An exposed valine, set on a helix among charged neighbours, marked the binding site on the target, a putative restriction endonuclease domain-containing protein from the Bacteroidota/Chlorobiota group. From that helix the site ran across a strand and into the adjoining loops.

Target sequence: MAEADMLRKHENVELIDGQLIPMSPVGDPHVSCVNHLTRLLVERTTSNVMVSVQNPLRIDAHNAPEPDVVVTTQHDGAPTPATTLLVVEVSDTTLTYDRDVKLPLYAEAEIPEVWIVNLEARQVEVYRDPSGPDYTVRLLRDAPATVDVAALPDIAPMAVSSMLPPEDAANASPERTIDSDST

Starting minibinder, 68 residues in three helices: QKVPSPAMKKQIAETRRGFLADDNNAFVKNLGKLLNDNFSDIEERANFQNELIQALKAEKARLEAARQ

In silico complex, binder last:
Amino acid sequence: MAEADMLRKHENVELIDGQLIPMSPVGDPHVSCVNHLTRLLVERTTSNVMVSVQNPLRIDAHNAPEPDVVVTTQHDGAPTPATTLLVVEVSDTTLTYDRDVKLPLYAEAEIPEVWIVNLEARQVEVYRDPSGPDYTVRLLRDAPATVDVAALPDIAPMAVSSMLPPEDAANASPERTIDSDST
Amino acid sequence: QKVPSPAMKKQIAETRRGFLADDNNAFVKNLGKLLNDNFSDIEERANFQNELIQALKAEKARLEAARQ
């Protein structure tokens, strides 16, 4: 059984329930979304809040998942449940894994807020108020809606459209692309 | 870690350039490469990342204030 103090960033794995899980390669829409979210959160937050990108969240000896973005209070070291205000997961092909494996783990760890950015549906799923493996508040936001961070009422709400890559509809017109997604 | 290598100094400069130019792809990509290339320990990685981002935010704020 692997433990969190053995985890090293360059191995491209996350530690879940004592198992080192390889992280899948990500496509351009996922990269674009993480980049936009990171910049939005870094710009909107003050010095009392930190944004961690591609850092493991150190839950316990057997659990250190790697969320796409984490927002914490100011602290030394890697993110922990005690310091975490928001976890963001950007889901392209990993939506079931993010909802069924990672989200319950965050809820059990008492992470106060989780966003799952569903790239295919172009929606943000907002989860708050953890209770055991579940979140009791579940919100869905799409364009033209905004999303706020519950713990940070002072920052301006962020538009869902500002988090997402350019809409494929402009590139998916019948003449510019085909349904096969081959390019 | 006490003194960045020439390669690490270049990665810091590229990360700074992306951040100040509002080039979020360059900023995040260069930050990730900087951290992954120079830090395997997750605590040291997180500490450096936090310090760098705070320094960049302060620099950008100073530059924006100077344009007023």
């Amino acid at each position: 059984m692997a433990e969190a103090d053995m985890l090293r960033k360059h191995e491209n794995v996350e530690l879940i329930d004592g198992q080192l899980i390889p992280m899948s390669p990500v496509g351009d829409p996922h990269v674009s979304c993480v980049n936009h979210l990171t910049r939005l959160l870094v710009e909107r937050t003050t010095s009392n809040v930190m944004v961690s990108v591609q850092n493991p969240l150190r839950i316990d000896a057997h659990n250190a998942p790697e969320p796409d973005v984490v927002v914490t209070t100011q602290h030394d070291g890697a993110p922990t449940p005690a310091t975490t205000l928001l976890v963001v997961e950007v889901s392209d092909t990993t939506l079931t894994y993010d909802r069924d494996v990672k989200l319950p783990l965050y809820a059990e760890a008492e992470i106060p807020e989780v966003w799952i950015v569903n790239l295919e549906a172009r929606q943000v799923e907002v989860y708050r108020d953890p209770s055991g493996p579940d979140y009791t508040v579940r919100l869905l936001r799409d364009a033209p809606a905004t999303v706020d961070v519950a713990a940070l009422p002072d920052i301006a709400p962020m538009a869902v459209s500002s988090m997402l890559p350019p809409e494929d509809a402009a590139n998916a017109s019948p003449e510019r692309t085909i349904d096969s997604d081959s390019t | 870690q006490k003194v960045p290598s020439p390669a690490m100094k270049k990665q810091i400069a590229e990360t700074r350039r992306g951040f100040l130019a509002d080039d979020n792809n360059a900023f995040v990509k260069n930050l990730g490469k900087l951290l992954n290339d120079n830090f395997s320990d997750i605590e040291e990685r997180a500490n450096f990342q936090n310090e760098l981002i705070q320094a960049l935010k302060a620099e950008k704020a100073r530059l924006e204030a100077a344009r007023q």

All structures and outcomes described here came from model predictions, and none from experiment. At the start, the binder's second helix lay against target N35, T38 and R39. Its third helix stretched from target R58 and A78, past S52, to the exposed valine, target V42. Each design made one swap in the running best, which began as the starting sequence, and was compared with it.

## Design 1: Q49→D

The swap Q49→D, in the binder's third helix, was predicted to impair binding severely. The glutamine had rested against target S52 and formed a hydrogen bond with target N55, whereas the variant could not be placed reliably on the target. Aspartate is shorter and charged, so it probably fell short of these partners while bringing an unpaired charge into the interface.

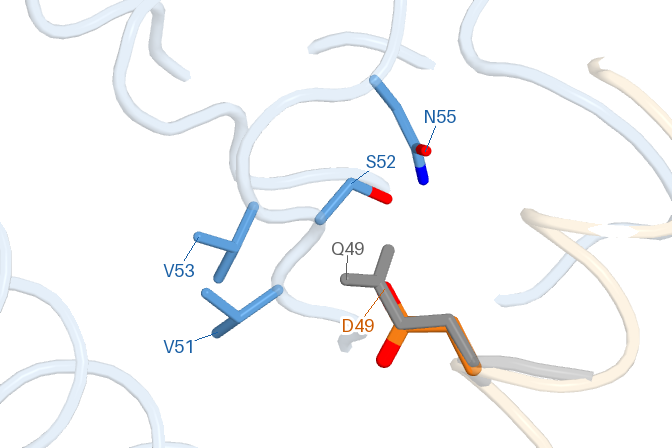
Binder Q49→D laid onto the earlier pose near target S52, V53 and N55, with the old side chain gray, the new one orange and target residues blue. Here and below, any dashes link polar atoms that lie close in one sampled model; the description keeps to bonds found in a majority of the models.

## Design 2: R45→W

With R45→W, one turn earlier, the binder was predicted to bind far more weakly. The arginine had lain against target K9, despite their like charges, and made hydrogen bonds to target N55 and the backbone of V53. No dependable binding arrangement emerged with tryptophan, whose rigid ring presumably could not replace a long, flexible hydrogen-bond donor.

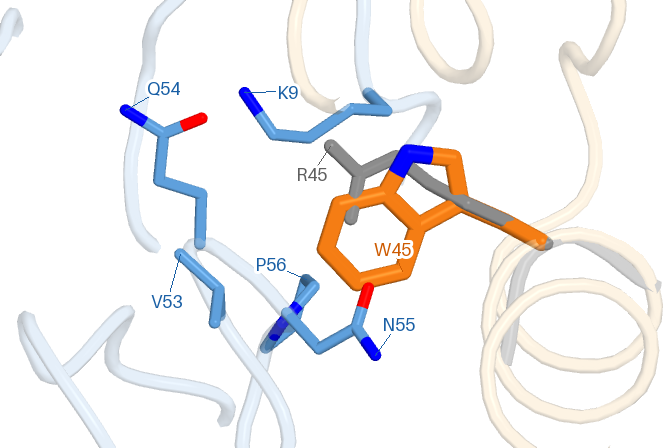
Binder R45→W laid onto the earlier pose, beside target K9, V53 and N55.

## Design 3: A46→K

A46→K was predicted to impair binding. This third-helix alanine had fitted against target loop residues G77 and A78. With lysine the binder's position became uncertain, perhaps because helix and loop approached too closely to admit a long, charged side chain.

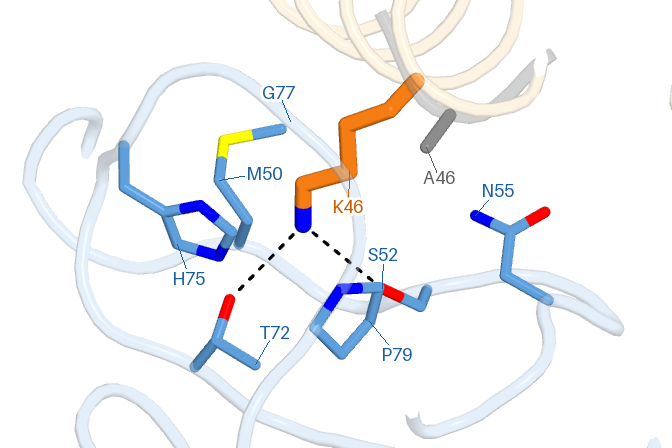
Binder A46→K among target M50, N55, G77 and P79.

## Design 4: N24→W

The design carrying N24→W, in the second helix, was predicted to bind far more tightly. Asparagine had touched only target R39, while tryptophan spread across target T38, R39 and V42. Its broad ring likely covered the nonpolar patch formed by the valine, the threonine methyl group and the arginine's carbon chain.

The gain came even though binder D22 lost its contact and salt bridge with target R39, and binder R45 lost its hydrogen bond to the backbone of target V53. This design became the running best, and W24 was carried forward.

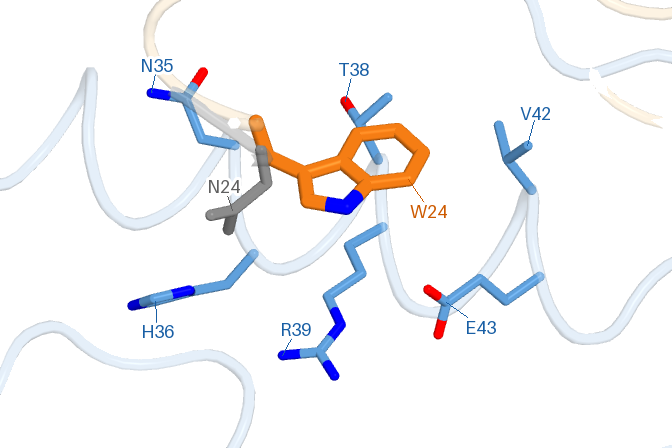
Binder N24→W beside target T38, R39 and V42.

## Design 5: K57→M

Predicted binding was essentially unchanged by K57→M, late in the third helix. Lysine had leaned on target V42 and donated hydrogen bonds to the backbone of target V42 and T45. Methionine kept only the packing, which suggested that a flexible nonpolar chain could make up for those bonds. The running best retained K57.

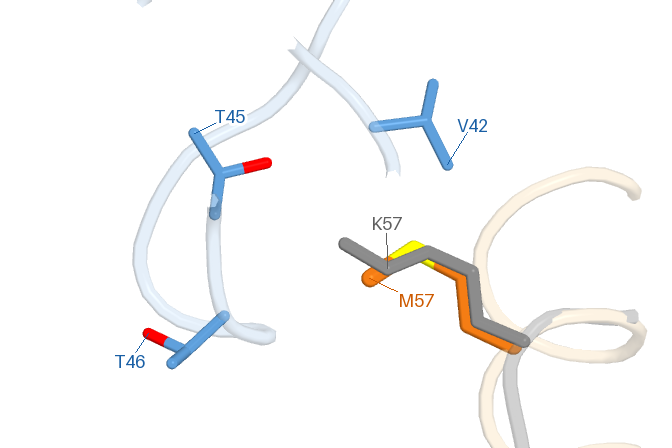
Binder K57→M near target V42, T45 and T46.

## Design 6: E43→K

Reversing a charge on the binder's third helix with E43→K was predicted to impair binding. The glutamate had formed a salt bridge with target R58 and a hydrogen bond to the backbone of target A78. Lysine still touched target G77 but paired with target D76 instead. Binder N47 also gained a hydrogen bond to that aspartate, while binder R45 lost one to the backbone of target Q54. The new pairing apparently did not repay what was lost, and the swap was dropped.

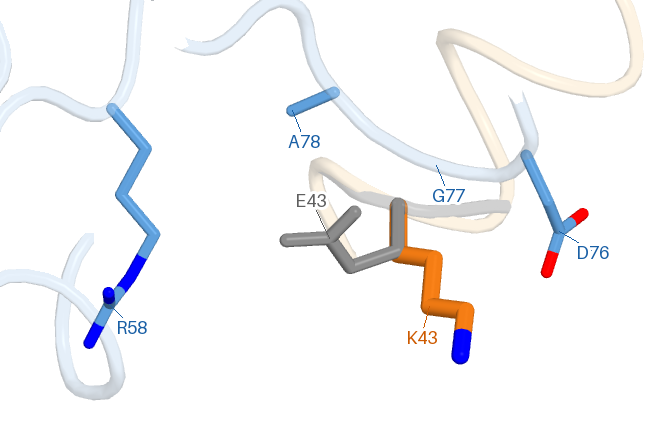
Binder E43→K with target R58, D76, G77 and A78.

## Design 7: V28→I

After V28→I, in the second helix, the binder was predicted to bind more weakly. Both side chains sat against target N35 and T38, so the contacts did not explain the difference. The extra carbon may have crowded a close fit. Valine stayed.

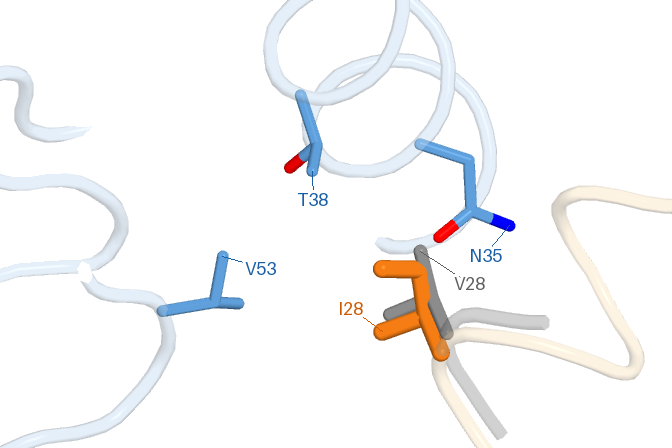
Binder V28→I next to target N35, T38 and V53.

## Design 8: W24→F

Exchanging one aromatic residue for another, W24→F, was predicted to impair binding greatly. Tryptophan had covered target T38, R39 and V42, but the phenylalanine design had no trustworthy placement from which to read contacts. A single ring may have offered too little surface for this patch, and W24 remained.

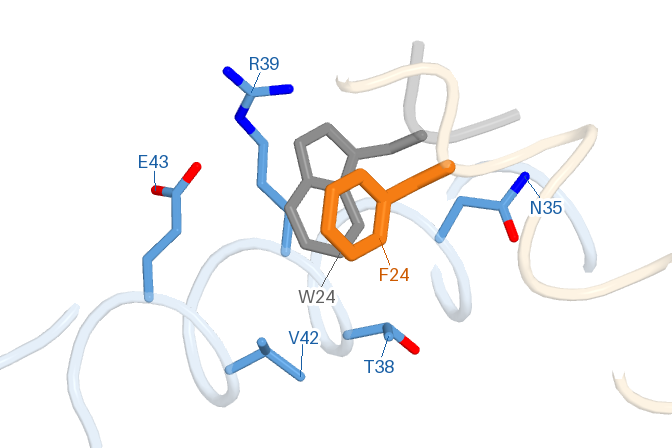
Binder W24→F near target T38, R39 and V42.

## Design 9: E43→D

Shortening a binder side chain with E43→D was predicted to improve binding. Aspartate preserved the salt bridge to target R58, the contact with target G77 and the hydrogen bond to the backbone of target A78. Elsewhere, binder R45 settled against target N55 and binder N50 gained a hydrogen bond to target Q74, while binder A46 eased away from target A78.

Holding the same partners on a shorter side chain may have seated the third helix more favorably. D43 joined W24 in the new running best.

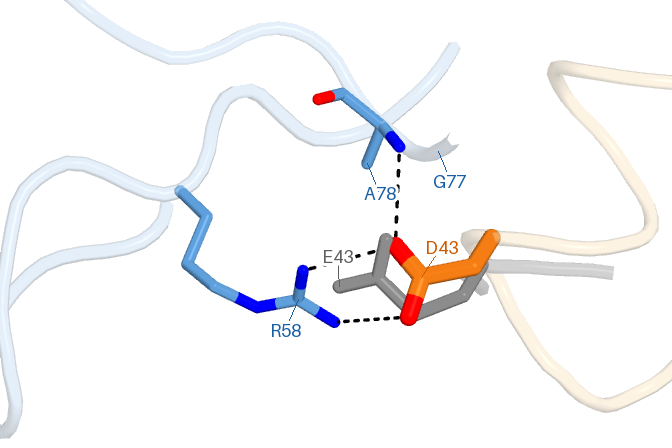
Binder E43→D beside target R58, G77 and A78.

## Design 10: D43→Y

The D43→Y design was predicted to bind much more weakly. Tyrosine kept the contact with target G77 but gave up the bonds to target R58 and A78. Binder S40 and I42 made new contacts with the target stretch from R8 to H10, while binder R45, Q49 and N50 lost contacts with target N55, S52 and Q74, respectively. Together with the lysine result, this pointed to a need for negative charge opposite target R58, and D43 was kept.

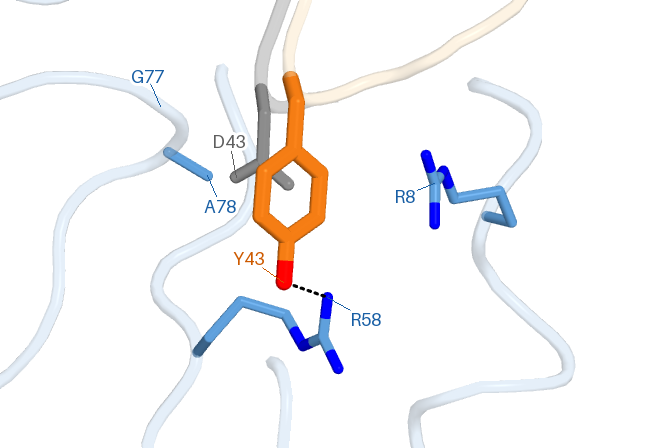
Binder D43→Y with target R8, R58, G77 and A78.

## Design 11: K57→H

K57→H was predicted to impair binding. Histidine retained the packing and backbone hydrogen bond at target V42 but missed target T45. Binder Q54 left target S47 and replaced binder N50 as the partner of target Q74, and binder Q49 gained a hydrogen bond to target N55. Since methionine had also lacked the bond to target T45 without penalty, the likelier cause was histidine's shorter, stiffer shape. Lysine stayed in place.

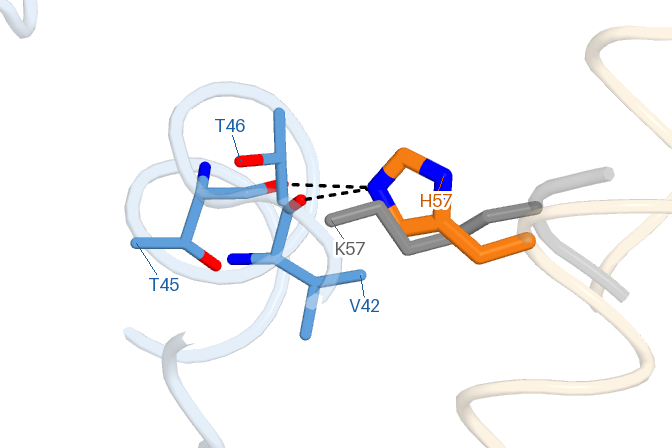
Binder K57→H beside target V42, T45 and T46.

## Design 12: I42→R

With I42→R, at the start of the third helix, the design was predicted to bind far more weakly. Isoleucine had nestled against target P56, R58 and A78, and the variant found no reliable position on the target. Arginine probably spoiled that nonpolar fit and brought positive charge close to target R58.

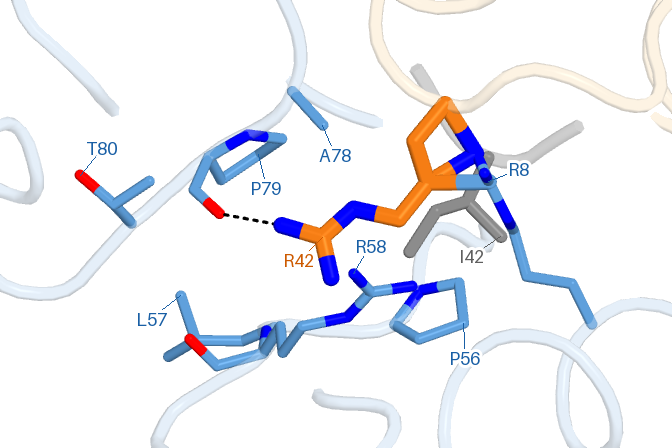
Binder I42→R among target P56, R58 and A78.

## Design 13: N50→H

The third-helix swap N50→H left predicted binding about the same. Histidine lay against target M50 as asparagine had, but without the hydrogen bond to target Q74. That bond therefore seemed dispensable, although the running best kept N50.

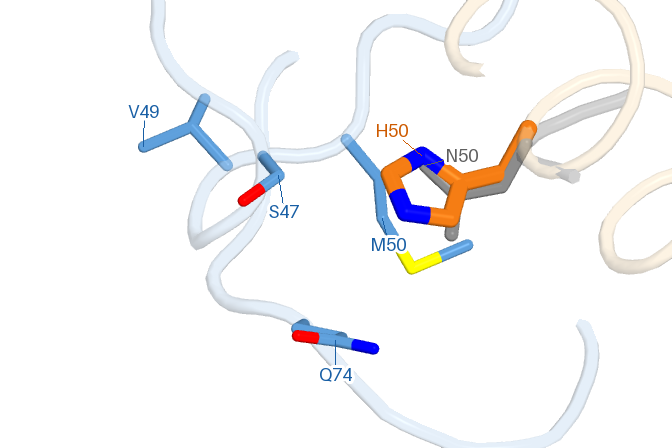
Binder N50→H near target M50 and Q74.

## Design 14: A46→I

A binder bearing A46→I was predicted to bind more weakly. In the running best, alanine only grazed the target, whereas isoleucine pressed against target N55, G77 and A78. Binder I42 shifted from target R58 and A78 toward target R8 and K9, binder S40 gained a backbone bond to target H10, and binder R45 lost its packing against target N55. As with lysine, added bulk seemed to disturb the seating of the helix, so alanine stayed.

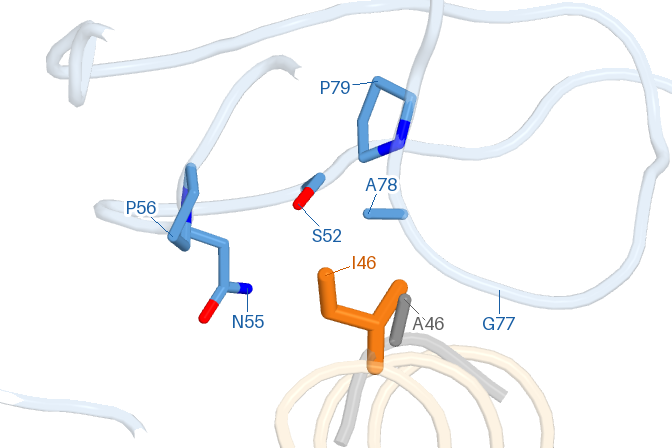
Binder A46→I beside target N55, G77 and A78.

## Design 15: L35→S

In the second helix, L35→S was predicted to impair binding. Neither residue made lasting contact with the target, yet binder R45 and Q49 lost their packing against target N55 and S52, respectively. The leucine, which was retained, may have supported the interface indirectly by holding the binder's helices together.

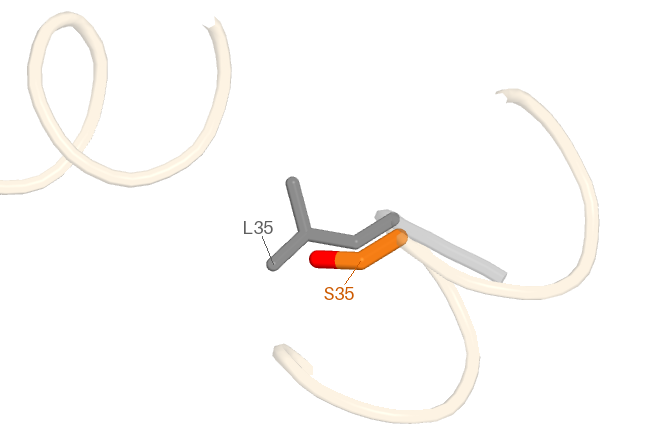
Binder L35→S, with no target residue near enough to be drawn.

## Design 16: Q49→A

Trimming a side chain with Q49→A gave a design predicted to bind more weakly. In the running best, glutamine lay against target S52 and formed a hydrogen bond with the backbone of target V53. Alanine held neither contact, and binder R45 lost its packing against target N55. Both this swap and the earlier aspartate suggested that glutamine's reach and neutral amide suited the strand.

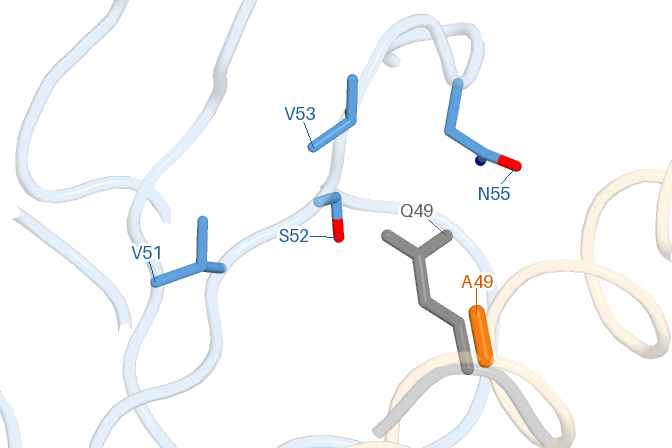
Binder Q49→A near target S52, V53 and N55.

## Design 17: K33→E

The charge reversal K33→E made no appreciable difference to predicted binding. This second-helix position had no persistent partner on the target with either residue, so its charge probably mattered little. The swap was not carried forward.

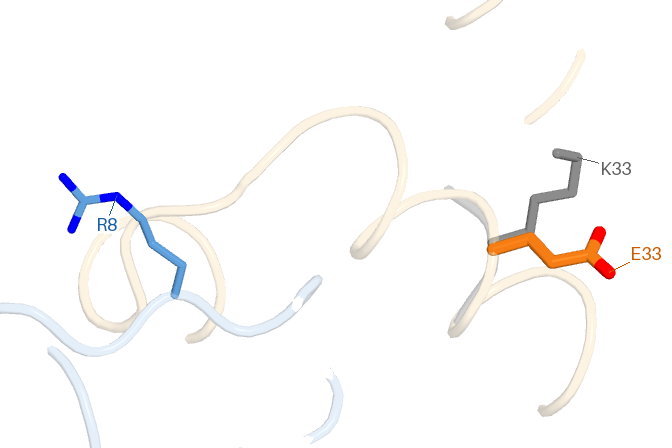
Binder K33→E with target R8.

## Design 18: W24→F

W24→F, now made alongside binder D43, was predicted to impair binding sharply. Tryptophan in this background reached target E43 as well as T38, R39 and V42. Phenylalanine covered the same patch except for target E43, and binder N50 lost its hydrogen bond to target Q74. Phenylalanine had also fared badly before either lost contact existed, so its smaller surface was the more plausible common cause.

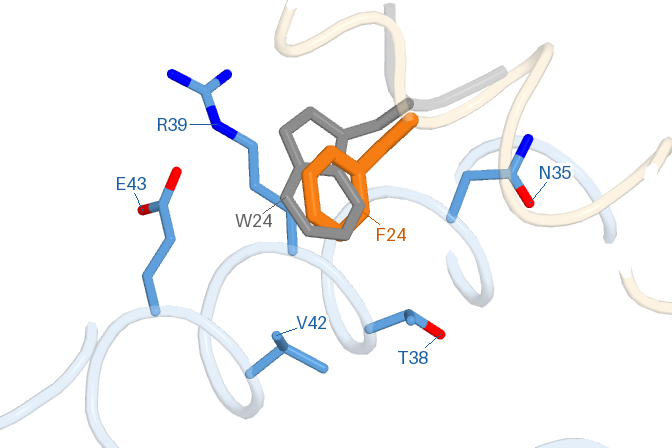
Binder W24→F beside target T38, R39, V42 and E43.

## The overall best

Design 9, which combined N24→W and E43→D, ranked highest and was predicted to bind far more tightly than the starting binder.

Its sequence: QKVPSPAMKKQIAETRRGFLADDWNAFVKNLGKLLNDNFSDIDERANFQNELIQALKAEKARLEAARQ

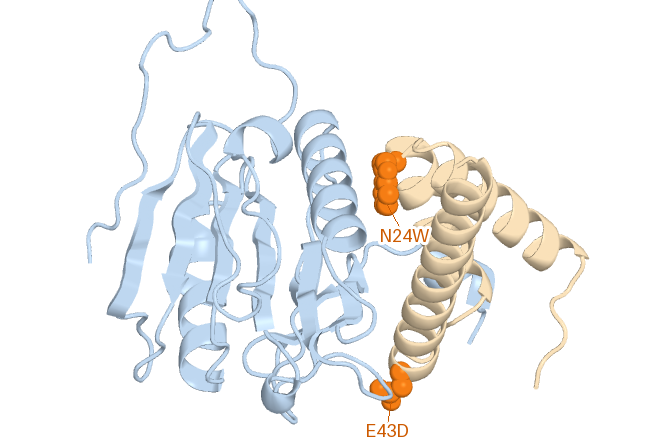
The whole final complex, with the target pale blue, the binder pale orange and the changed binder side chains, W24 and D43, as orange spheres.

## What the target wanted

The predictions favored a binder anchored at both ends of the site. On the target helix, that meant tryptophan at binder position 24, covering target T38, R39, V42 and E43, supported by a compact valine at binder position 28 and a long, flexible lysine or methionine at 57. At the target loops, it meant a nonpolar isoleucine at binder position 42 and an acid at 43, preferably aspartate, paired with target R58.

Between these anchors, the predictions favored binder R45 and Q49 for hydrogen bonds to target N55 and the backbone of V53, with a small alanine at binder position 46. Away from the interface they favored keeping binder L35, while binder positions 33 and 50 tolerated the swaps tried. The binder changes they disfavored were a smaller ring at 24, added bulk at 28 or 46, positive charge at 42, loss of the acid at 43, an aromatic ring at 45 or 57, and a shorter side chain at 49.